Q: What chemical problem does this site pose for a binder?

A: It mixes greasy and charged groups. The target, a Phage-Barnase-EndoU-ColicinE5/D-RelE like nuclease 3 domain-containing protein from Heliorestis, presents aromatic rings beside acidic side chains on a helical surface, flanked by loops that include its basic N-terminus. A binder has to cover the nonpolar parts without stranding the charges.

Q: These are the starting sequences.

Target: MKKRIFDPSSRDIQIVGELDLEKVKSLVGVQFPEATVYIYPGAIKHIKKKHADIFETHYFFIPEIIVAPDYIGKNPKEPASIELYKRLNPTLLVAVKLSPKGYLHLSSFYDLDNAEHKIQKRLRTGRIVPYK

Binder, a 94-residue minibinder: GREERREEKKEALAREKAPVRQHVANVFAEEKASVRARYKALEARPGSGAERERELASLDRQEQATLQGKSPELEEYARAFKIIERRVERRFAQ

The predicted pose of the binder on its target:
Amino acid sequence: MKKRIFDPSSRDIQIVGELDLEKVKSLVGVQFPEATVYIYPGAIKHIKKKHADIFETHYFFIPEIIVAPDYIGKNPKEPASIELYKRLNPTLLVAVKLSPKGYLHLSSFYDLDNAEHKIQKRLRTGRIVPYK
Amino acid sequence: GREERREEKKEALAREKAPVRQHVANVFAEEKASVRARYKALEARPGSGAERERELASLDRQEQATLQGKSPELEEYARAFKIIERRVERRFAQ
């Protein structure tokens, strides 16, 4: 059986997906140097500590969220970061951040509180757009 | 009433499991597509059709076991289903 998810127990840096750089540039105006998105053991530990239940029930969606989110946007407080949204009951958010060394990494993974209200507001303000 | 709460619980459980169940279905659909691709290269060989069908049937059984939370090899999905069940049960136990 081929696994299509990363191994959350690994101590290695792992690949969780590849961004469509042209689409990201087109939709949110950000030009990243590389498409590959990594996940670090420390990020997994942090997510498990803060969002244990959502991690254990939905972590295997992370690659899907990276390649095929429902919405994409930028966090206005973090210009080197994008946010990927997918409605998976609950709605999930993956934040991807560019490190100083030029590597993309998953920095946050959690369920969005009041998701429908926030999505509609963020669409109105232009913080997010549909991922088309 | 009590019966309305039981129906609401069933609906919440189905709703919250649905994305995980669909993910499992997609994983196995890709595995079955891989099996079919391998046996397409072998289709002239006698017995390859029977071998293909045996592998596909095995994947169907594994998929059903996984959806029921009974796969020891894919225990991450069993764990996800169990956490969802416990969360829903706790929410409706008040």
């Amino acid at each position: 059986m081929k696994k299509r998810i990363f191994d959350p127990s690994s101590r290695d840096i792992q690949i969780v997906g590849e961004l469509d750089l042209e689409k990201v540039k087109s939709l949110v105006g950000v030009q990243f140097p590389e498409a590959t998105v990594y996940i670090y053991p420390g990020a997994i530990k942090h997510i498990k500590k803060k969002h244990a239940d959502i991690f254990e029930t939905h972590y295997f969606f992370i690659p899907e969220i990276i390649v095929a989110p429902d919405y994409i946007g930028k966090n206005p407080k973090e210009p080197a970061s994008i946010e990927l949204y997918k409605r998976l009951n609950p709605t999930l958010l993956v934040a991807v951040k560019l490190s100083p060394k030029g590597y993309l990494h998953l920095s946050s993974f959690y369920d969005l509180d009041n998701a429908e209200h926030k999505i509609q507001k963020r669409l109105r303000t232009g913080r997010i757009v549909p991922y088309k | 009433g009590r019966e309305e709460r039981r129906e609401e619980k069933k609906e919440a459980l189905a709703r919250e499991k649905a994305p995980v169940r669909q993910h499992v279905a997609n994983v196995f659909a890709e595995e079955k597509a891989s099996v079919r691709a391998r046996y397409k290269a072998l289709e002239a060989r006698p017995g390859s059709g029977a071998e293909r069908e045996r592998e596909l049937a095995s994947l169907d059984r594994q998929e059903q076991a996984t959806l029921q939370g009974k796969s020891p090899e894919l225990e991450e999905y069993a764990r996800a289903f169990k956490i969802i069940e416990r969360r829903v049960e706790r929410r409706f136990a008040q």

How do they fit together?

A: Every structure here is computed, as is every verdict on whether binding strengthens, weakens or holds. The binder's first helix runs past the target's Met1, Arg4, Phe60, Phe61, Leu88 and Asn89. Its third helix lies against the target's Asp53, Glu56, Thr57, Tyr59 and Phe60. Each trial alters the best design so far and is compared with it.

Q: What does E31F do in the first trial?

A: Predicted affinity falls steeply. The binder's Glu31, in the first helix, rests against the target's Met1, and with phenylalanine there no reliable complex emerges. A rigid ring may fit poorly beside the charged N-terminus.

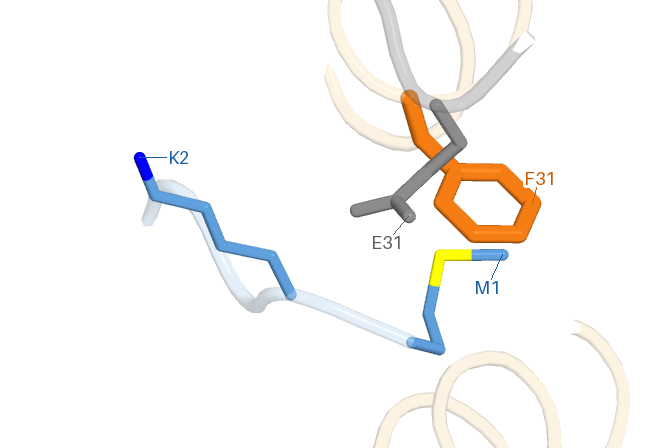
E31F, overlaid on the earlier pose, near the target's Met1 and Lys2, with the old side chain gray, the new one orange and target residues blue. These views use one predicted model apiece and draw its polar contacts as dashes; the text follows the consensus of the predictions, so the two can differ.

Q: What about E31S with A80V?

A: Predicted affinity falls. The binder's short Ser31 only grazes the target's Met1, while Val80, in the third helix, lies on the target's Thr57 and Phe60 as alanine does. The binder's Arg79 loses its salt bridge to the target's Glu56, though Arg87 gains one to Asp53. Lost reach at 31 or added bulk at 80 could be responsible.

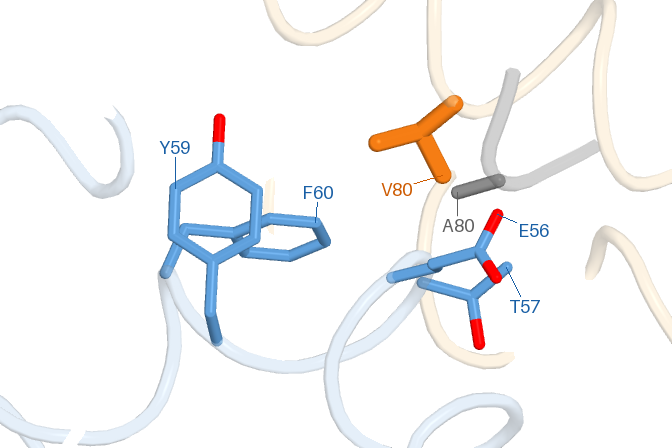
A80V with the target's Glu56, Thr57, Tyr59 and Phe60.

Q: How do F28L and E30I fare together?

A: They bring a large fall in predicted affinity. In the first helix, Leu28 gives up the phenylalanine's contact with the target's Met1. Ile30 cannot keep the glutamate's salt bridge to the target's Arg4 and merely brushes Lys2. The binder's Glu31 also leaves Met1, so the hold on the N-terminus seems to loosen as a whole.

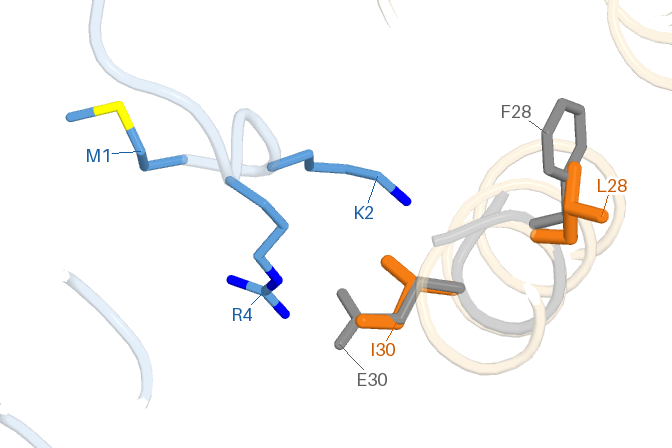
E30I and F28L with the target's Met1, Lys2 and Arg4.

Q: And E11A with R15A?

A: Predicted affinity rises, making this the best design so far. Both positions are in the first helix. Position 11 has no lasting target contact either way, and position 15 hydrogen-bonds to the target's Asn89 through the backbone, a bond that survives with alanine. The contacts do not explain the gain, although alanine's liking for helices may contribute.

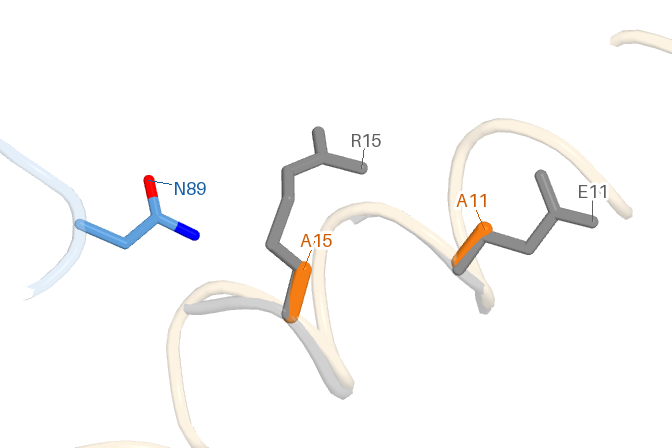
R15A and E11A with the target's Asn89.

Q: What follows from E30K and A80R?

A: Predicted affinity falls sharply, and the binder finds no dependable placement. Lys30 puts a positive charge where glutamate pairs with the target's Arg4. Arg80 puts a long, charged side chain where alanine sits against the target's Thr57 and Phe60. Repulsion and crowding are both plausible, and this trial cannot separate them.

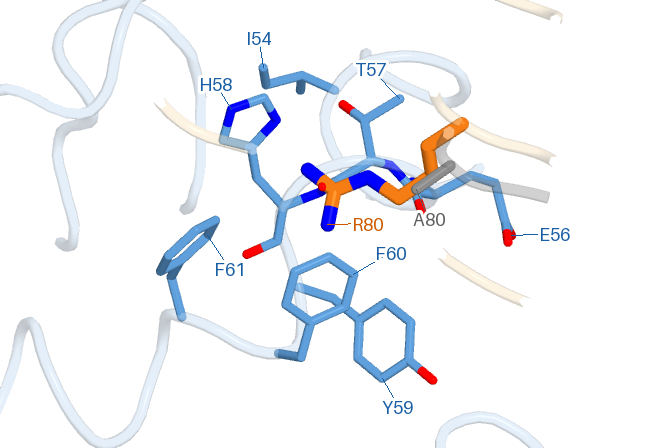
A80R, overlaid on the earlier pose, among target residues including Glu56, Thr57, Phe60 and Phe61.

Q: What does A14E do?

A: Predicted affinity is about the same, and Ala14 stays. Neither side chain at this first-helix position engages the target. Elsewhere, the salt bridge to the target's Arg4 passes from the binder's Glu30 to its Glu76, suggesting that either acid can serve.

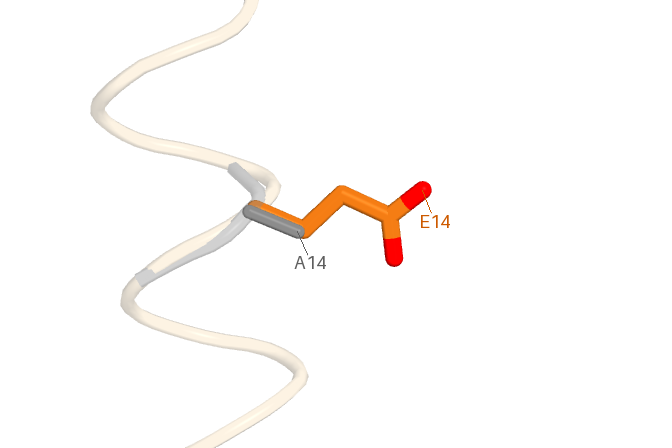
A14E, with no target residue close enough to be drawn.

Q: How about S58D?

A: It leaves predicted affinity essentially unchanged and is not kept. The binder's position 58 is in the second helix, where neither serine nor aspartate has a steady partner on the target.

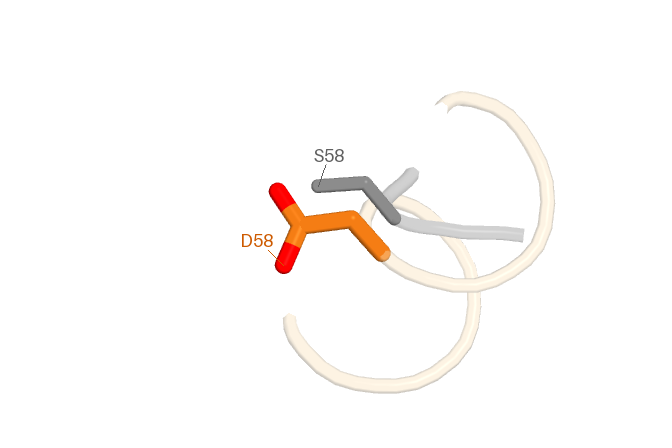
S58D, with no target residue near enough to show.

Q: What happens with I84F?

A: Predicted affinity falls a long way. The binder's Ile84, in the third helix, leans on the target's Thr57, whereas the phenylalanine variant yields no trustworthy pose. Both side chains are nonpolar, so the likely trouble is the size and shape of the ring.

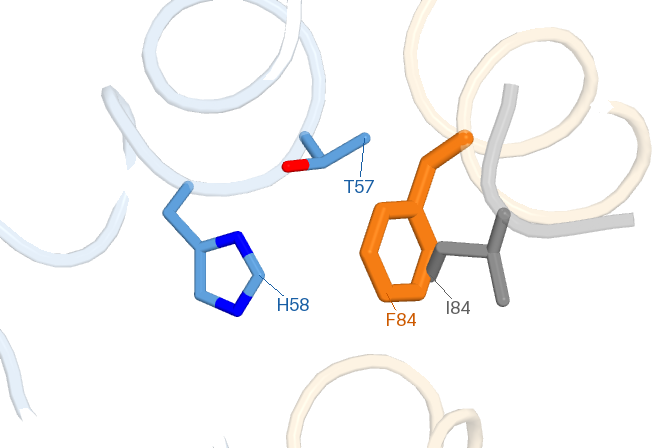
I84F, overlaid on the earlier pose, with the target's Thr57 and His58.

Q: What comes of E31R with R90H?

A: Predicted affinity holds roughly level, so neither is adopted. The binder's Arg31 lies against the target's Lys2 instead of Met1, and Phe28 also loses Met1. In the third helix, His90 drops the arginine's faint contact with the target's Asp53. Position 31 apparently tolerates a reversed charge, perhaps because arginine, like glutamate, is flexible, polar and long enough to reach.

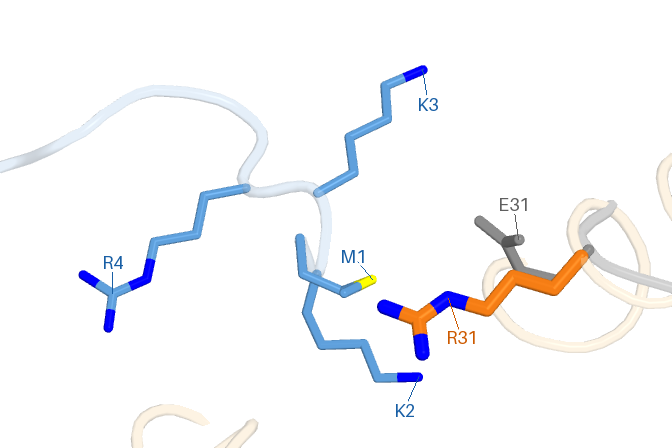
E31R with the target's Met1, Lys2, Lys3 and Arg4.

Q: And F28W with I84Q?

A: There is a large fall in predicted affinity, with no credible docking. Trp28 enlarges the ring that meets the target's Met1, and Gln84 replaces a branched hydrocarbon on the target's Thr57 with a polar amide. Either could spoil a close fit.

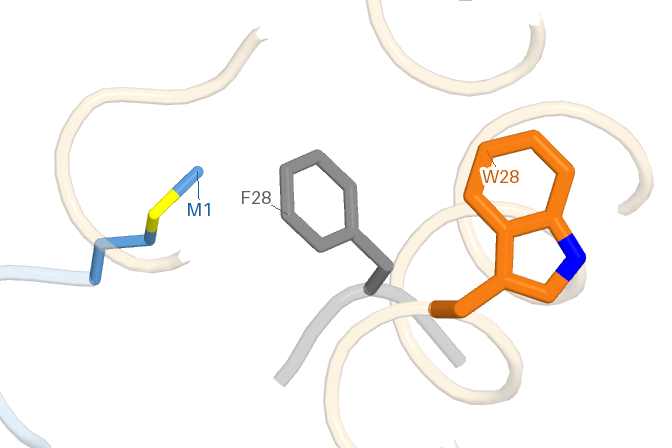
F28W, overlaid on the earlier pose, with the target's Met1.

Q: What do A15Y and V27L do?

A: Predicted affinity rises, and both join the best design so far. The binder's Tyr15 keeps the backbone hydrogen bond to the target's Asn89, adds another and nestles against that residue. Nearby, the binder's Pro19 gains contact with the target's Phe61 and Asn89. Further along the first helix, Leu27 trades valine's packing on the target's Arg4 for glancing contact with Met1 and Lys3. Tyrosine, offering both a ring and a hydroxyl, looks the likelier contributor, but it is not tested alone.

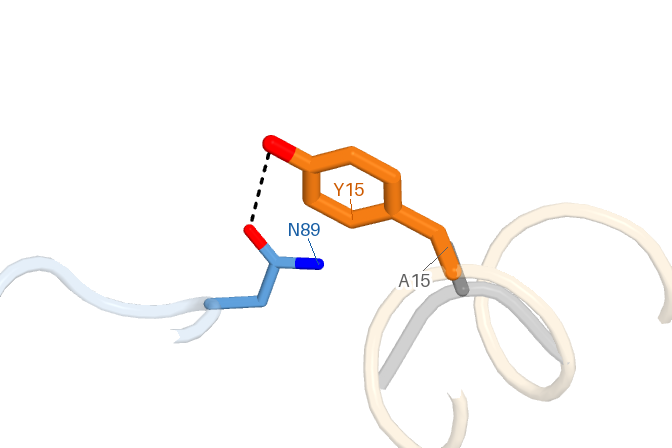
A15Y with the target's Asn89.

Q: How does L27E with A80N turn out?

A: Predicted affinity falls heavily, even though the binder's Glu27 and Leu74 both settle on the target's Met1. Asn80 keeps the target's Thr57 but loses Phe60. A polar amide probably suits that aromatic surface less well than alanine's methyl group, though the new charge at 27 may share the blame.

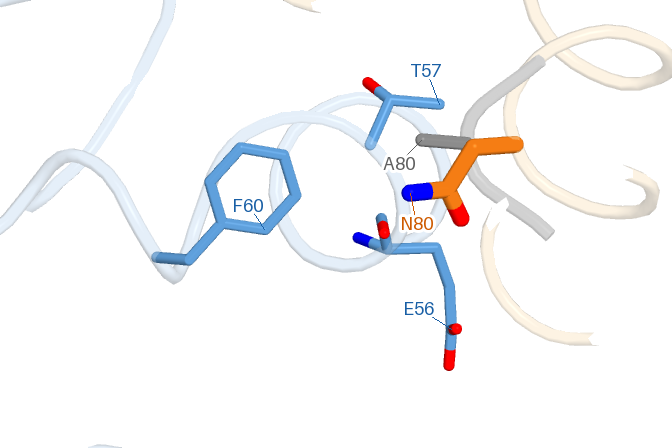
A80N with the target's Glu56, Thr57 and Phe60.

Q: What is the effect of E16A?

A: Predicted affinity rises, and Ala16 is carried forward. Glutamate and alanine alike only skim the target's Asn89 from this first-helix position. Farther off, the binder's Leu74 gains contact with the target's Met1, and Arg87 with Asp53. The substitution clearly stands alone here, but its mechanism is uncertain: shedding a charge or steadying the helix may help the binder seat.

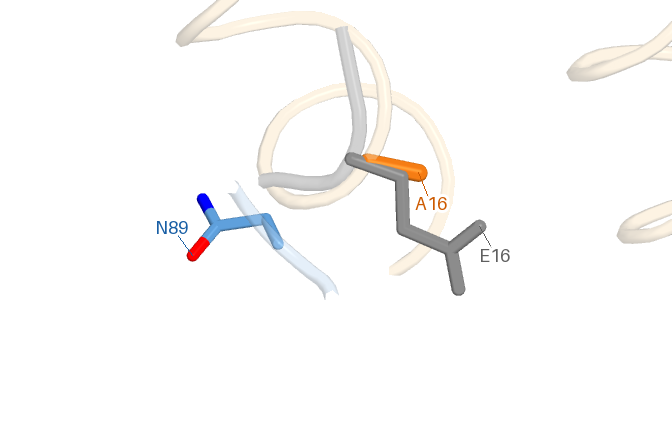
E16A with the target's Asn89.

Q: What about R90G?

A: Predicted affinity barely moves, and Arg90 is retained. In this design, neither arginine nor glycine holds on to the target from this spot near the end of the third helix, so there seems little to lose.

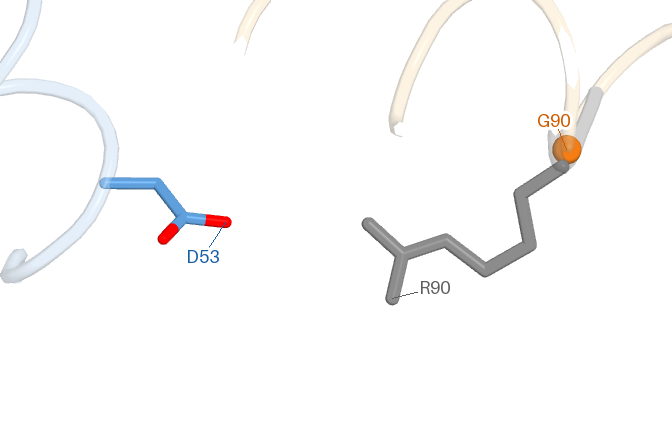
R90G with the target's Asp53.

Q: How do Y15R and H23A fare?

A: Predicted affinity falls drastically, and no convincing complex forms. The binder gives up both the tyrosine lying on the target's Asn89 and the first-helix histidine whose ring lies on Phe60 and Phe61. Alanine is probably too short to cover those aromatic side chains, though either loss may matter.

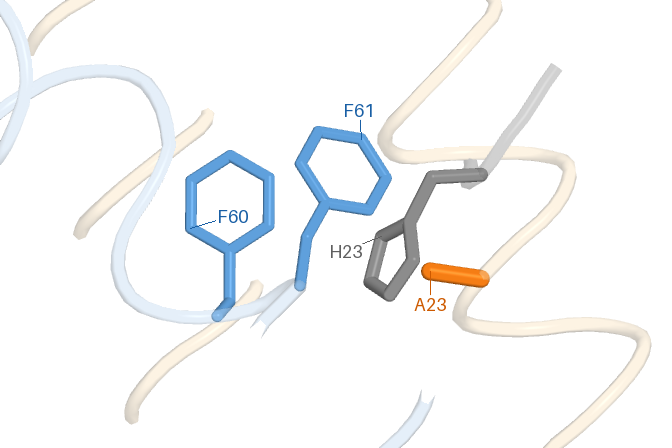
H23A with the target's Phe60 and Phe61.

Q: And Y15R with L74M?

A: Predicted affinity falls. The binder's Arg15 keeps only the backbone hydrogen bond to the target's Asn89. Its Pro19 loses the target's Phe61 and Asn89, and Arg87 loses Asp53. In a binder loop, Met74 meets the target's Met1 just as leucine does, which points to the missing tyrosine as the cost. The steeper fall when Y15R comes with H23A suggests that His23 matters too.

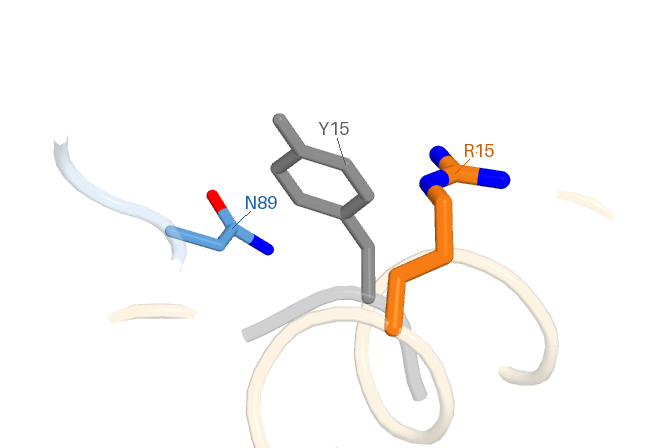
Y15R with the target's Asn89.

Q: What does L74F do?

A: Predicted affinity stays much as it is, and Leu74 remains. The binder's Phe74 preserves the contact with the target's Met1. This loop position seems able to accommodate nonpolar side chains of different shapes.

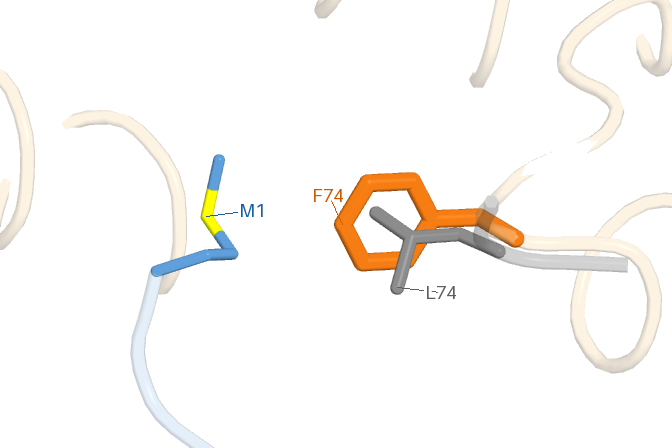
L74F with the target's Met1.

Q: What happens with R21L and Y77V?

A: Predicted affinity falls. Position 21, in the first helix, has no steady target contact before or after. In the third helix, Val77 loses the tyrosine's contact with the target's Phe60. The binder shifts: its Glu76 gains a hydrogen bond to the target's Tyr59, but Phe28, Glu31 and Leu74 all leave Met1. Losing the ring at 77 is the more likely cause, although it is not isolated.

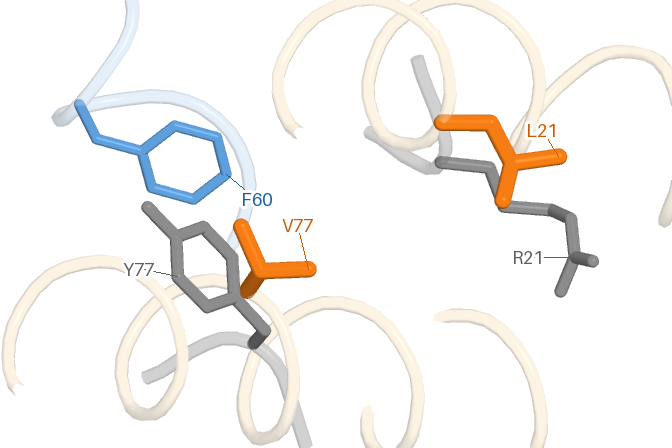
Y77V and R21L with the target's Phe60.

Q: Which design is best overall?

A: The one carrying E11A, R15Y, E16A and V27L relative to the start. Its predicted affinity is far higher than the starting design's, and its interface is modelled with confidence.

Final design: GREERREEKKAALAYAKAPVRQHVANLFAEEKASVRARYKALEARPGSGAERERELASLDRQEQATLQGKSPELEEYARAFKIIERRVERRFAQ

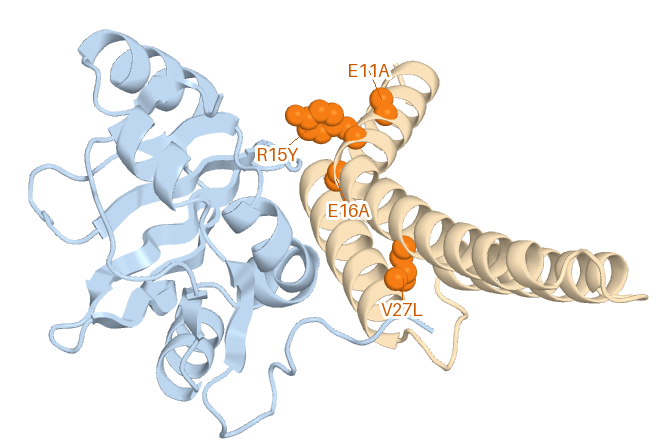
The whole final complex, with the target pale blue, the binder pale orange and side chains that differ from the start as orange spheres.

Q: So what does this target want from a binder?

A: The predictions favor close nonpolar cover of its helical patch. The binder's Pro19, Val20, His23 and Tyr77 cover the target's Phe60 and Phe61, with rings preferred at 23 and 77. Ala80, Ile83 and Ile84 lie on the target's Thr57. Position 80 appears to need a small side chain, though its replacements all come in pairs, and 84 a branched aliphatic one.

At the edges, the predictions favor tyrosine at 15 against the target's Asn89, with alanine at 11 and 16. The target's Met1 suits phenylalanine at 28, a nonpolar residue at 74 and a long, flexible polar one at 31. In the final model, the binder's Glu30, Glu76 and Arg79 pair with the target's Lys2, Arg4 and Glu56, respectively.

They argue against phenylalanine at 31 or 84 and, less directly, against bulk or polarity at 80, resizing Phe28, removing the acid at 30, or stripping the rings from 15, 23 and 77.